The target is uroporphyrinogen-III C-methyltransferase from Bacillus subtilis.

Target sequence: MGKVYIVGAGPGDPDLLTIKALKAIEKADVILYDRLVNKEILQYAKEQADLIYCGKLPDFHTMKQETINRFLVKYAQKGKMVVRLKGGDPFVFGRGGEEAECLSENGIPFEIIPGITSGIAAAAYAGIPVTHRDAGSNVAFVTGHYKKEEDFEEKWKALATGIDTLVIYMGIKNVQQIERKLLENGRDGSTPAAFIHWGTTDKQKSVFCTVDTLSETVIKENITNPSLIVIGNVVNYHYKLEWFESELKKQDLSEAL

Starting nanobody binder, numbered sequentially along its chain: QVQLQESGGGLVQAGGSLRLSCAASGYTFGIHVMAWYRQAPGKEREFVAAIIRIFLPDYADSVKGRFTISRDNAKNTVYLQMNSLKPEDTAVYYCAAAVLLGGEFYSYWGQGTQVTVSS

Predicted structure:
Amino acid sequence: MGKVYIVGAGPGDPDLLTIKALKAIEKADVILYDRLVNKEILQYAKEQADLIYCGKLPDFHTMKQETINRFLVKYAQKGKMVVRLKGGDPFVFGRGGEEAECLSENGIPFEIIPGITSGIAAAAYAGIPVTHRDAGSNVAFVTGHYKKEEDFEEKWKALATGIDTLVIYMGIKNVQQIERKLLENGRDGSTPAAFIHWGTTDKQKSVFCTVDTLSETVIKENITNPSLIVIGNVVNYHYKLEWFESELKKQDLSEAL
Amino acid sequence: QVQLQESGGGLVQAGGSLRLSCAASGYTFGIHVMAWYRQAPGKEREFVAAIIRIFLPDYADSVKGRFTISRDNAKNTVYLQMNSLKPEDTAVYYCAAAVLLGGEFYSYWGQGTQVTVSS
Repeated sequence: MGKVYIVGAGPGDPDLLTIKALKAIEKADVILYDRLVNKEILQYAKEQADLIYCGKLPDFHTMKQETINRFLVKYAQKGKMVVRLKGGDPFVFGRGGEEAECLSENGIPFEIIPGITSGIAAAAYAGIPVTHRDAGSNVAFVTGHYKKEEDFEEKWKALATGIDTLVIYMGIKNVQQIERKLLENGRDGSTPAAFIHWGTTDKQKSVFCTVDTLSETVIKENITNPSLIVIGNVVNYHYKLEWFESELKKQDLSEAL
Repeated sequence: QVQLQESGGGLVQAGGSLRLSCAASGYTFGIHVMAWYRQAPGKEREFVAAIIRIFLPDYADSVKGRFTISRDNAKNTVYLQMNSLKPEDTAVYYCAAAVLLGGEFYSYWGQGTQVTVSS
């Protein structure tokens, strides 16, 4: 009987891979990975490991989660050491819970290896502490992707008035509704906000606005996925604490010489 | 470059069977997925079945249990065994491959083979 490791690959910077994740990757017979995994991490796999891409392909159908789950079970039943490598952290908006549930139901041994989720890391690389004694004592990680608006409506009321720092994953498509919900439920429209595009990578771009200009900013700045939305007074700490994007600019000037 | 050549199409009565073949040539060691798609007149191309790497099959719901995809690595050939055929299976069937080259995926398509299922 093999074993499945559901492994967080981190937010993009390959140096944010945990030591435990690295050890699992090095031992794997099979690695299933998606588009959000930095390909540099796959270089740690042993030469004979079977690397299976499970993400979107040009012109092809997207592999369903049910199919991914079936492959995990099948390889473990064949006695393989399987790594399911997921961007960020597998239990933070990564569907790792669904995968672990399937493995448990099929009697497959498994282990969860946490990773650094983008909500923590992208903020840090933008110089934004998601909590700060003077600016916010709580934080909520929420998804901007949902099936029914009604199921989410009352939670937005609580988020608008009870949460100092909102970190919104996958919020770009529904940013207009997010803005509307926050304002309707009492969030001050002048509250600072940031979009962090490709956080922790050499492509990182941070764009700053306020809650009442979220939708306008997405259009004006042509903001696309992957992007994180951070909302709260902590966002203003960027101007004092930014460090990463300044280093990228210095590196670009050095290479141009 | 990957080149794909389909064969095995034809006319068959409802309830019958056909076996499609797709032979791959050229840069075949980079092939990650081989798949079958189909397109009926006036309709968009739709997914039928895929085989990922060596033995990981996936199927559209409309053909699950009736169609079986398999691969012969020695011949670089993928097969689609189609059983219990229905008139709604009538279409041009295309072989496709997703090929990993230089860190990026590229798609390649065959010219298609006609399958006609008479009622």

Every structure and binding effect described here is a computed prediction, and none has been measured.

## Mutant 1: position 55

Does p.Phe55Asp hurt the nanobody's binding? No, it is predicted to help.

In the binder's CDR2 loop, Phe55 only grazes target Lys74. Asp55 makes a backbone hydrogen bond to that lysine and a salt bridge to target Lys78. A carboxylate probably suits this positively charged stretch of helix better than an aromatic ring does. This mutant becomes the parent sequence, the best design so far and the basis for further mutations.

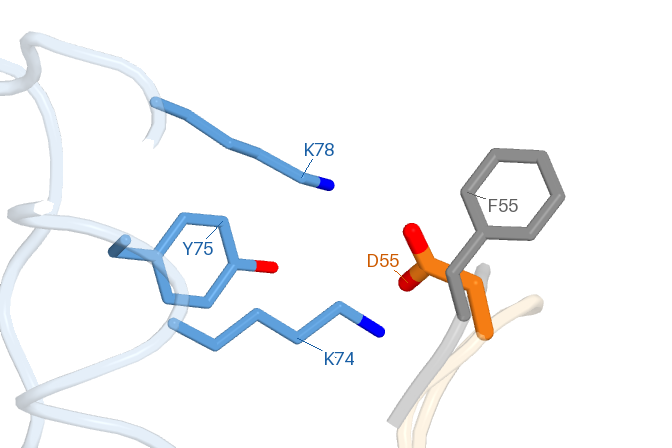
Close-up of p.Phe55Asp, with the old side chain in gray, the new one in orange, and target Lys74, Tyr75 and Lys78 in blue. Here and below, any dashes link polar atoms that lie close in one sampled model; the discussion ignores those that don't recur across predictions.

## Mutant 2: positions 53, 55 and 106

What is the net effect of adding p.Arg53Gln, p.Asp55Tyr and p.Tyr106Phe to the parent sequence? A large loss in predicted binding.

Binder Gln53 trades a salt bridge with target Asp50 for a hydrogen bond to the backbone of target Leu51. Binder Tyr55 leaves the two lysines to rest against target Tyr75, and position 106 loses a faint contact with target Pro58. Losing both salt bridges is a plausible cause, though the mutations cannot be judged separately. None is kept.

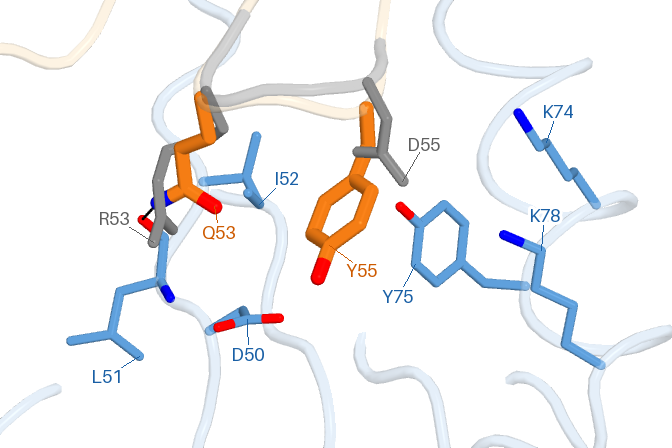
The mutations p.Asp55Tyr and p.Arg53Gln, with target Asp50, Leu51, Ile52, Lys74, Tyr75 and Lys78.

## Mutant 3: position 55

What's the verdict on p.Asp55Trp? Unfavourable, with weaker predicted binding.

The tryptophan hydrogen-bonds to target Asp50 and lies against target Tyr75, but gives up the bonds to target Lys74 and Lys78. Binder Leu56 and Ser107 also lose contact with target Ile52 and Pro58, respectively. The added aromatic surface apparently cannot replace the charge pairing, and Asp55 stays.

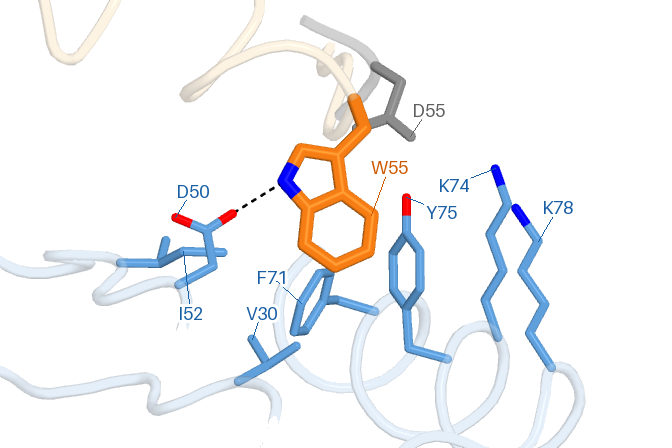
The mutation p.Asp55Trp among target residues including Asp50, Lys74, Tyr75 and Lys78.

## Mutant 4: positions 35, 53 and 107

Do p.Ala35Ile, p.Arg53Phe and p.Ser107Trp together hurt binding? Yes, they are predicted to hurt it badly.

In the parent sequence, Ala35 and Ser107 both touch target Phe60, Ser107 hydrogen-bonds to target Asp59, and Arg53 pairs with target Asp50. The mutant cannot be placed reliably on the target, so its contacts are unknown. Crowding around target Phe60 and the missing positive charge are both possible causes. The parent sequence stands.

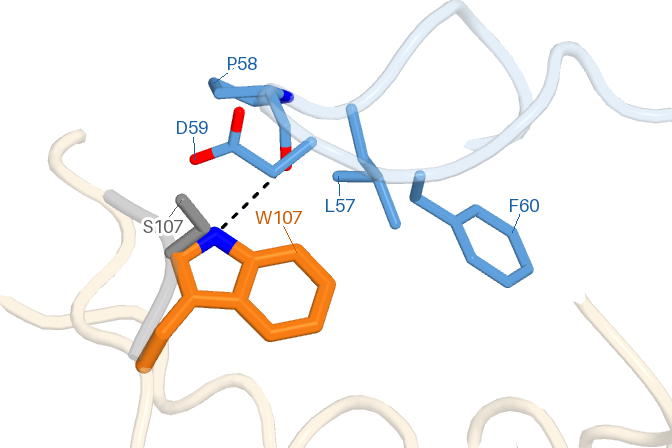
The mutation p.Ser107Trp, with target Leu57, Pro58, Asp59 and Phe60.

## Mutant 5: positions 57 and 58

What is the net effect of p.Pro57Thr with p.Asp58Glu? A net gain in predicted binding.

Binder Thr57 keeps the proline's backbone hydrogen bond to target Arg70. Where binder Asp58 engages only target Thr67, Glu58 also hydrogen-bonds to target His61 and the backbone of target Lys64, and lies against target Met63. In CDR3, binder Gly103 picks up a backbone hydrogen bond to target Lys39. The wider polar network may explain the gain, but the credit belongs to the pair. Both mutations enter the parent sequence.

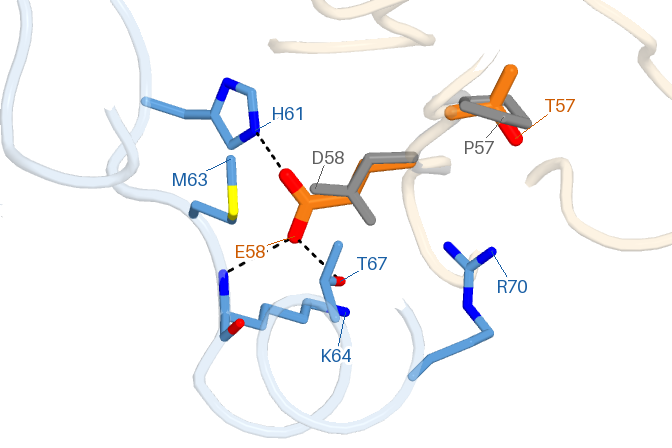
The mutations p.Asp58Glu and p.Pro57Thr, with target His61, Met63, Lys64, Thr67 and Arg70.

## Mutant 6: position 33

What's the verdict on p.Val33Leu? Unfavourable: binding is expected to weaken.

Either side chain at this CDR1 position touches target Leu57 and Phe60. With leucine, however, binder Tyr37 swaps its hydrogen bond to target His61 for contact with target Phe60, and binder Ala98 loses target Leu57. One extra carbon seems enough to disturb a close fit, so Val33 stays.

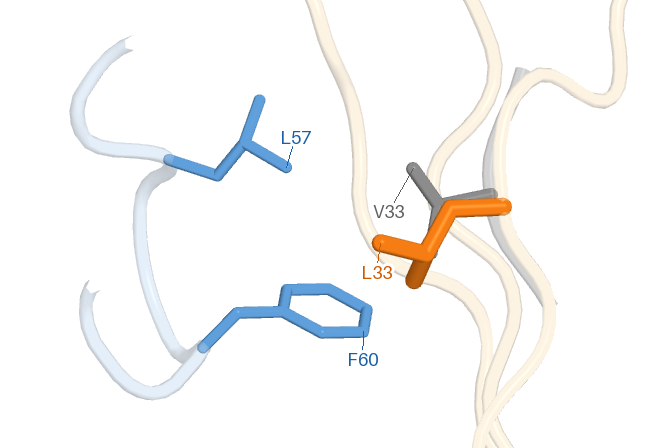
The mutation p.Val33Leu, with target Leu57 and Phe60.

## Mutant 7: positions 58 and 103

Do p.Glu58Val and p.Gly103Gln hurt binding? Yes, modelled binding weakens.

Binder Val58 touches target Thr67 and Phe71, but its hydrocarbon side chain cannot make glutamate's hydrogen bonds. Binder Gln103 merely brushes target Lys39, where glycine makes a backbone hydrogen bond. Binder Ile52 also loses target Met63, and binder Asp61 loses its salt bridge to target Lys64. Either mutation could be responsible, and neither is kept.

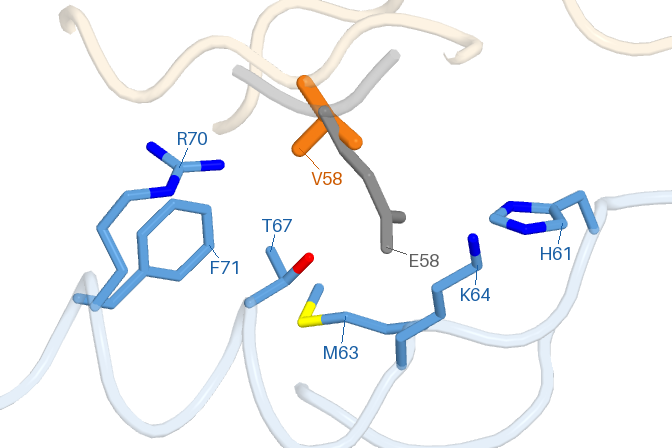
The mutation p.Glu58Val, with target His61, Met63, Lys64, Thr67, Arg70 and Phe71.

## Mutant 8: positions 53, 55 and 105

What is the net effect of combining p.Arg53Met, p.Asp55Trp and p.Phe105Tyr? A large loss in computed binding.

Binder Met53 rests on target Ile52, and Trp55 spreads over target Lys74, Tyr75 and Lys78, but the salt bridges to target Asp50 and both lysines disappear. Binder Tyr105 keeps target Tyr53 and Leu57 while losing target Pro58, and binder His32, Tyr37 and Ala98 shed contacts too. Trp55 is unfavourable alone in mutant 3, so it probably contributes. All three mutations are dropped.

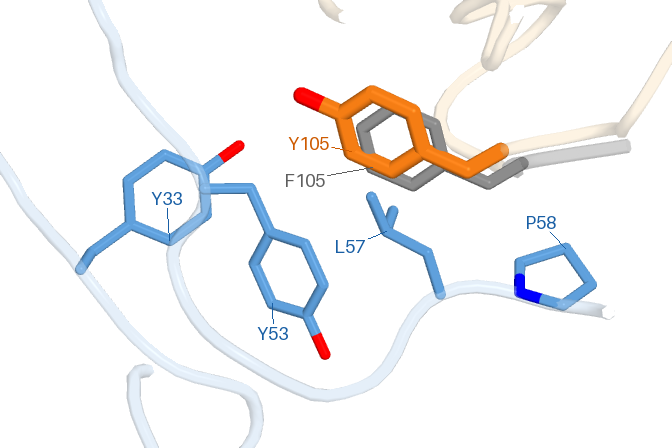
The mutation p.Phe105Tyr, with target Tyr33, Tyr53, Leu57 and Pro58.

## Mutant 9: position 58

What's the verdict on p.Glu58His? Strongly unfavourable, with much weaker predicted binding.

Binder Glu58 hydrogen-bonds to the target at His61, Thr67 and the Lys64 backbone. With histidine, no dependable model of the complex emerges. A mostly neutral ring is presumably a poor substitute for a carboxylate that accepts hydrogen bonds from several directions. The parent sequence is unchanged.

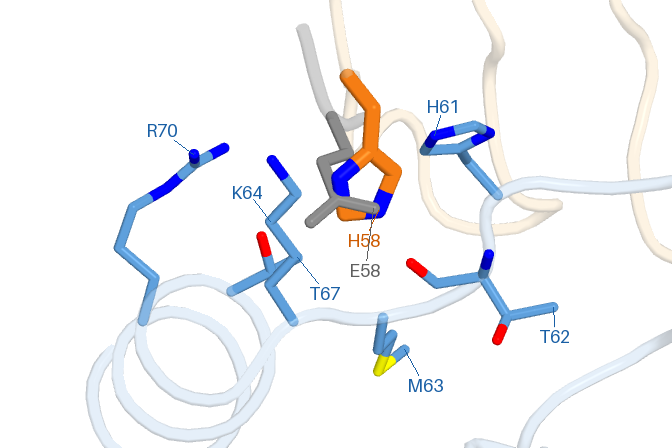
The mutation p.Glu58His, with target His61, Thr62, Met63, Lys64, Thr67 and Arg70.

## Mutant 10: position 96

Does p.Ala96Val hurt binding? No, predicted binding is essentially unchanged.

Both alanine and valine at this CDR3 position touch target Phe60. Binder Ser107 shifts its packing from that ring to target Asp59, which also gains a hydrogen bond from binder Trp109. The gains and losses appear to cancel, and the parent sequence keeps Ala96.

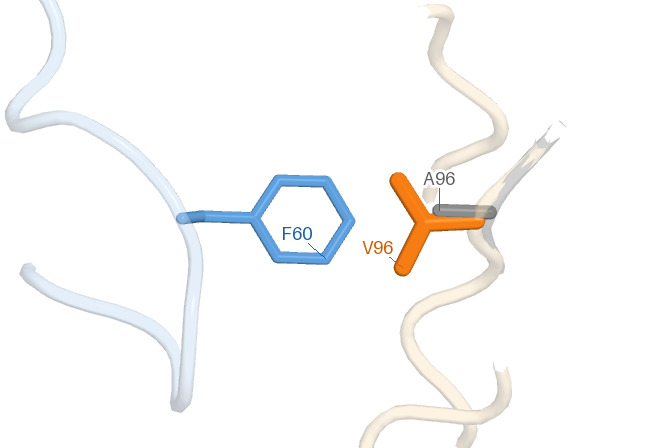
The mutation p.Ala96Val beside target Phe60.

## Mutant 11: positions 35, 98 and 107

What is the net effect of p.Ala35Gly, p.Ala98Gly and p.Ser107Phe? A large net loss in modelled binding.

Binder Ala35 lightly touches target Phe60, and Ala98 sits against both that ring and target Leu57. Neither glycine holds a lasting contact. Binder Phe107 leans on target Asp59 but lacks serine's hydrogen bond to it and contact with target Phe60. Despite some new packing elsewhere, hydrogen bonds from binder Tyr37, Asp55 and Gly103 also go. Together the mutations probably spoil the pocket around the target's ring, and they are discarded.

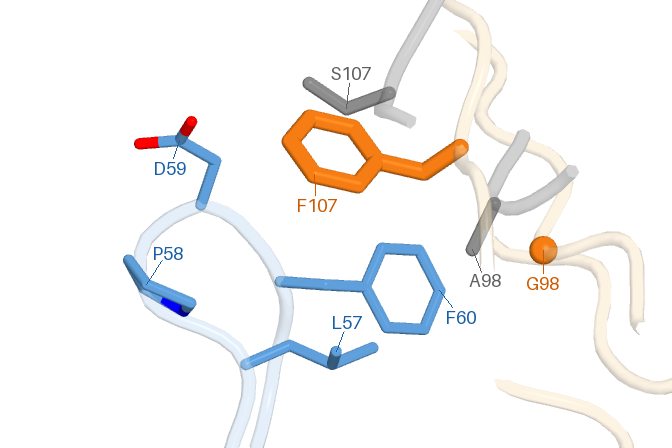
The mutations p.Ser107Phe and p.Ala98Gly, with target Leu57, Pro58, Asp59 and Phe60.

## Mutant 12: positions 55, 58 and 106

What's the verdict on p.Asp55Leu, p.Glu58Asp and p.Tyr106Phe together? Unfavourable, with far weaker predicted binding.

Binder Leu55 lies along target Lys74, Tyr75 and Lys78 but cannot form salt bridges. Binder Asp58 reaches only target Thr67, and binder Tyr37 loses its hydrogen bond to target His61. Position 106 stays at the fringe of the interface. The loss may reflect thinner polar contacts at both CDR2 sites, and the parent sequence stands.

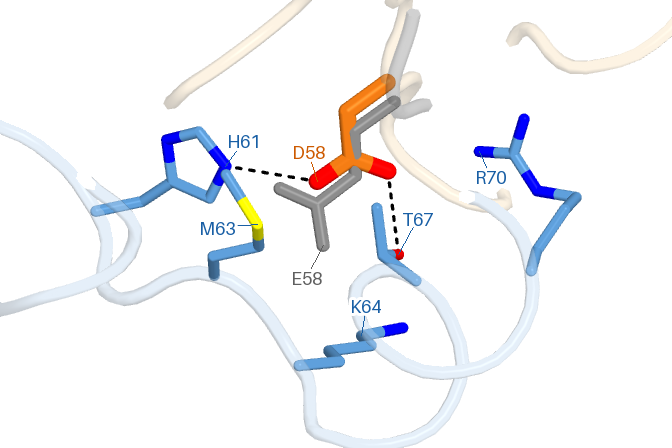
The mutation p.Glu58Asp, with target His61, Met63, Lys64, Thr67 and Arg70.

## Mutant 13: positions 54, 58 and 105

Do p.Ile54Pro, p.Glu58Asp and p.Phe105Trp hurt binding? No, together they are predicted to help.

Here binder Asp58 keeps all of glutamate's hydrogen bonds and adds packing against target His61 and Lys64. Binder Tyr59 gains a backbone hydrogen bond to that lysine, although binder Tyr37 and Asp55 lose hydrogen bonds and Ala98 loses target Leu57. Binder Trp105 covers target Tyr53, Leu57 and Pro58, as phenylalanine does.

Neither residue at binder position 54 makes lasting contact with the target. Proline restricts the backbone and might shape CDR2 so that the shorter acid fits closely, but that is an inference. All three mutations enter the parent sequence.

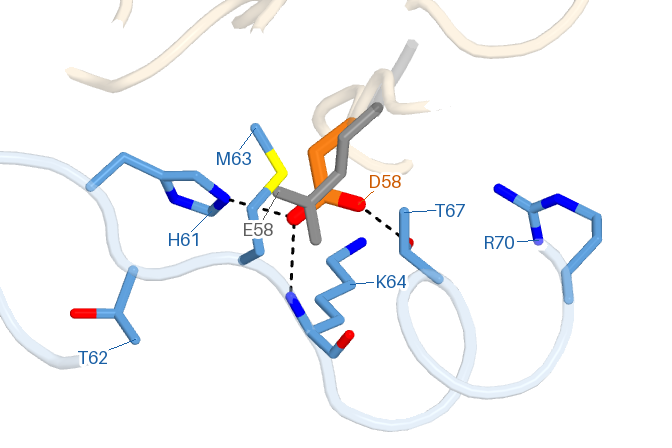
The mutation p.Glu58Asp, with target His61, Thr62, Met63, Lys64, Thr67 and Arg70.

## Mutant 14: positions 29, 32 and 105

What is the net effect of p.Phe29Ser, p.His32Tyr and p.Trp105Phe? A net loss in predicted binding.

Binder Tyr32 still touches target Tyr53 and reaches target Leu57, but loses histidine's hydrogen bond to the Tyr53 backbone and its contact with target Ile52. Binder Phe105 exchanges target Tyr53 for Phe60, while position 29 has no stable contact either way. A looser hold on the target's strand may be the cause. None of the mutations is kept.

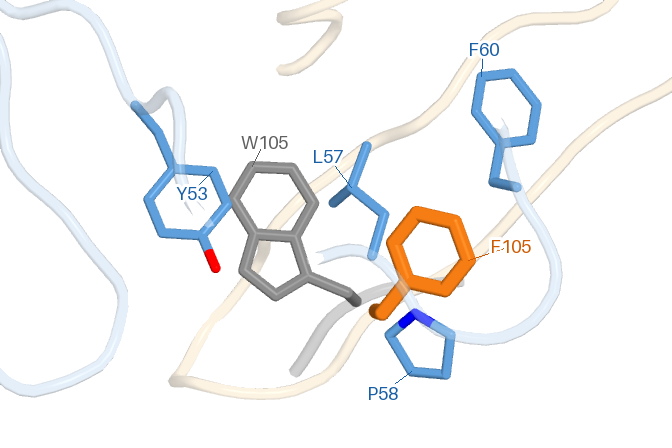
The mutation p.Trp105Phe, with target Tyr53, Leu57, Pro58 and Phe60.

## Mutant 15: position 58

What's the verdict on p.Asp58Arg? Strongly unfavourable: computed binding is far weaker.

Binder Asp58 nestles among target His61, Met63, Lys64 and Thr67. The arginine mutant's placement is too uncertain to show what replaces these contacts. A long, positive side chain next to target Lys64 is likely to be mismatched in both size and charge. Asp58 stays.

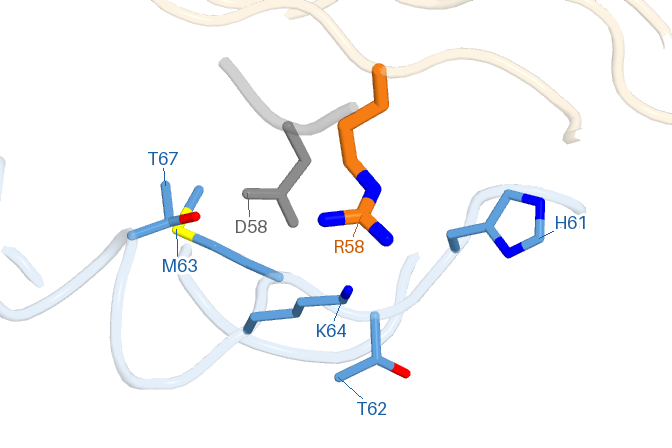
The mutation p.Asp58Arg, with target His61, Thr62, Met63, Lys64 and Thr67.

## Mutant 16: positions 58 and 105

Do p.Asp58Glu and p.Trp105Phe hurt binding? Yes, they are predicted to weaken it.

Both positions keep the same target partners, so their own contacts do not explain the result. Nearby, binder Leu56 loses target Thr67 and binder Tyr59 loses its backbone hydrogen bond to target Lys64, which suggests a small shift in CDR2. The parent sequence is retained.

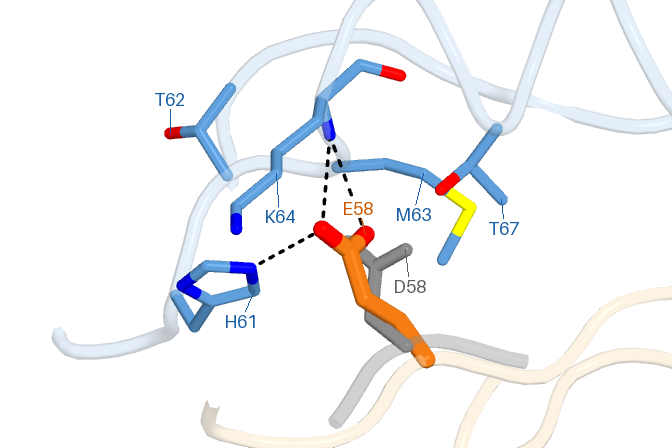
The mutation p.Asp58Glu, with target His61, Thr62, Met63, Lys64 and Thr67.

## Mutant 17: position 105

What is the net effect of p.Trp105Phe alone? Essentially no net effect on predicted binding.

The smaller ring still covers target Tyr53, Leu57 and Pro58, though binder His32 loses contact with target Ile52. This points to p.Asp58Glu as the likely liability in mutant 16, and to the CDR1 mutations in mutant 14. The parent sequence keeps Trp105.

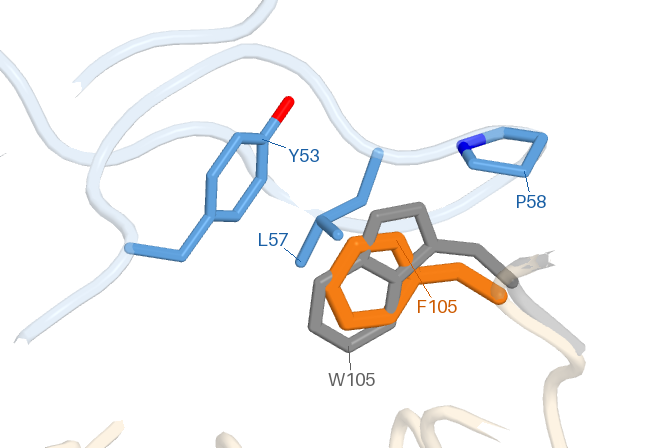
The mutation p.Trp105Phe, with target Tyr53, Leu57 and Pro58.

## What this target wants from a binder

Mutant 13 is the best design overall, with much better predicted binding than the starting nanobody and a confidently modelled interface. It differs from the start by p.Ile54Pro, p.Phe55Asp, p.Pro57Thr and p.Phe105Trp, with position 58 back at aspartate.

Final sequence: QVQLQESGGGLVQAGGSLRLSCAASGYTFGIHVMAWYRQAPGKEREFVAAIIRPDLTDYADSVKGRFTISRDNAKNTVYLQMNSLKPEDTAVYYCAAAVLLGGEWYSYWGQGTQVTVSS

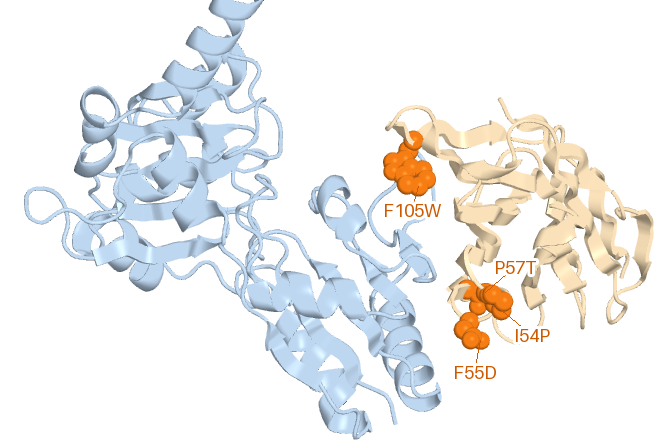
The whole final complex, with the target in pale blue, the binder in pale orange and the side chains that differ from the start as orange spheres.

The predictions favour two acids in the binder's CDR2. Asp55 pairs with target Lys74 and Lys78, while a carboxylate at position 58 hydrogen-bonds to the target at His61, Thr67 and the Lys64 backbone. The preferred length of that second acid seems to depend on the surrounding loop, with aspartate favoured in the design containing Pro54 and Thr57. Binder Arg53 and Asp61 add salt bridges to target Asp50 and Lys64, respectively, though neither is tested alone.

Around target Phe60, the predictions favour small binder side chains: Val33, Ala35, Ala96, Ala98 and Ser107, with valine tolerated at 96. Binder His32 holds the target's strand at Tyr53, and either tryptophan or phenylalanine at binder position 105 suits the patch formed by target Tyr53, Leu57 and Pro58.

The modelled results argue against aromatic or aliphatic residues at binder position 55, non-acidic residues at 58 and leucine at 33. They also disfavour the combinations that remove binder Arg53 or His32, or that put bulky residues and glycines in the pocket for target Phe60.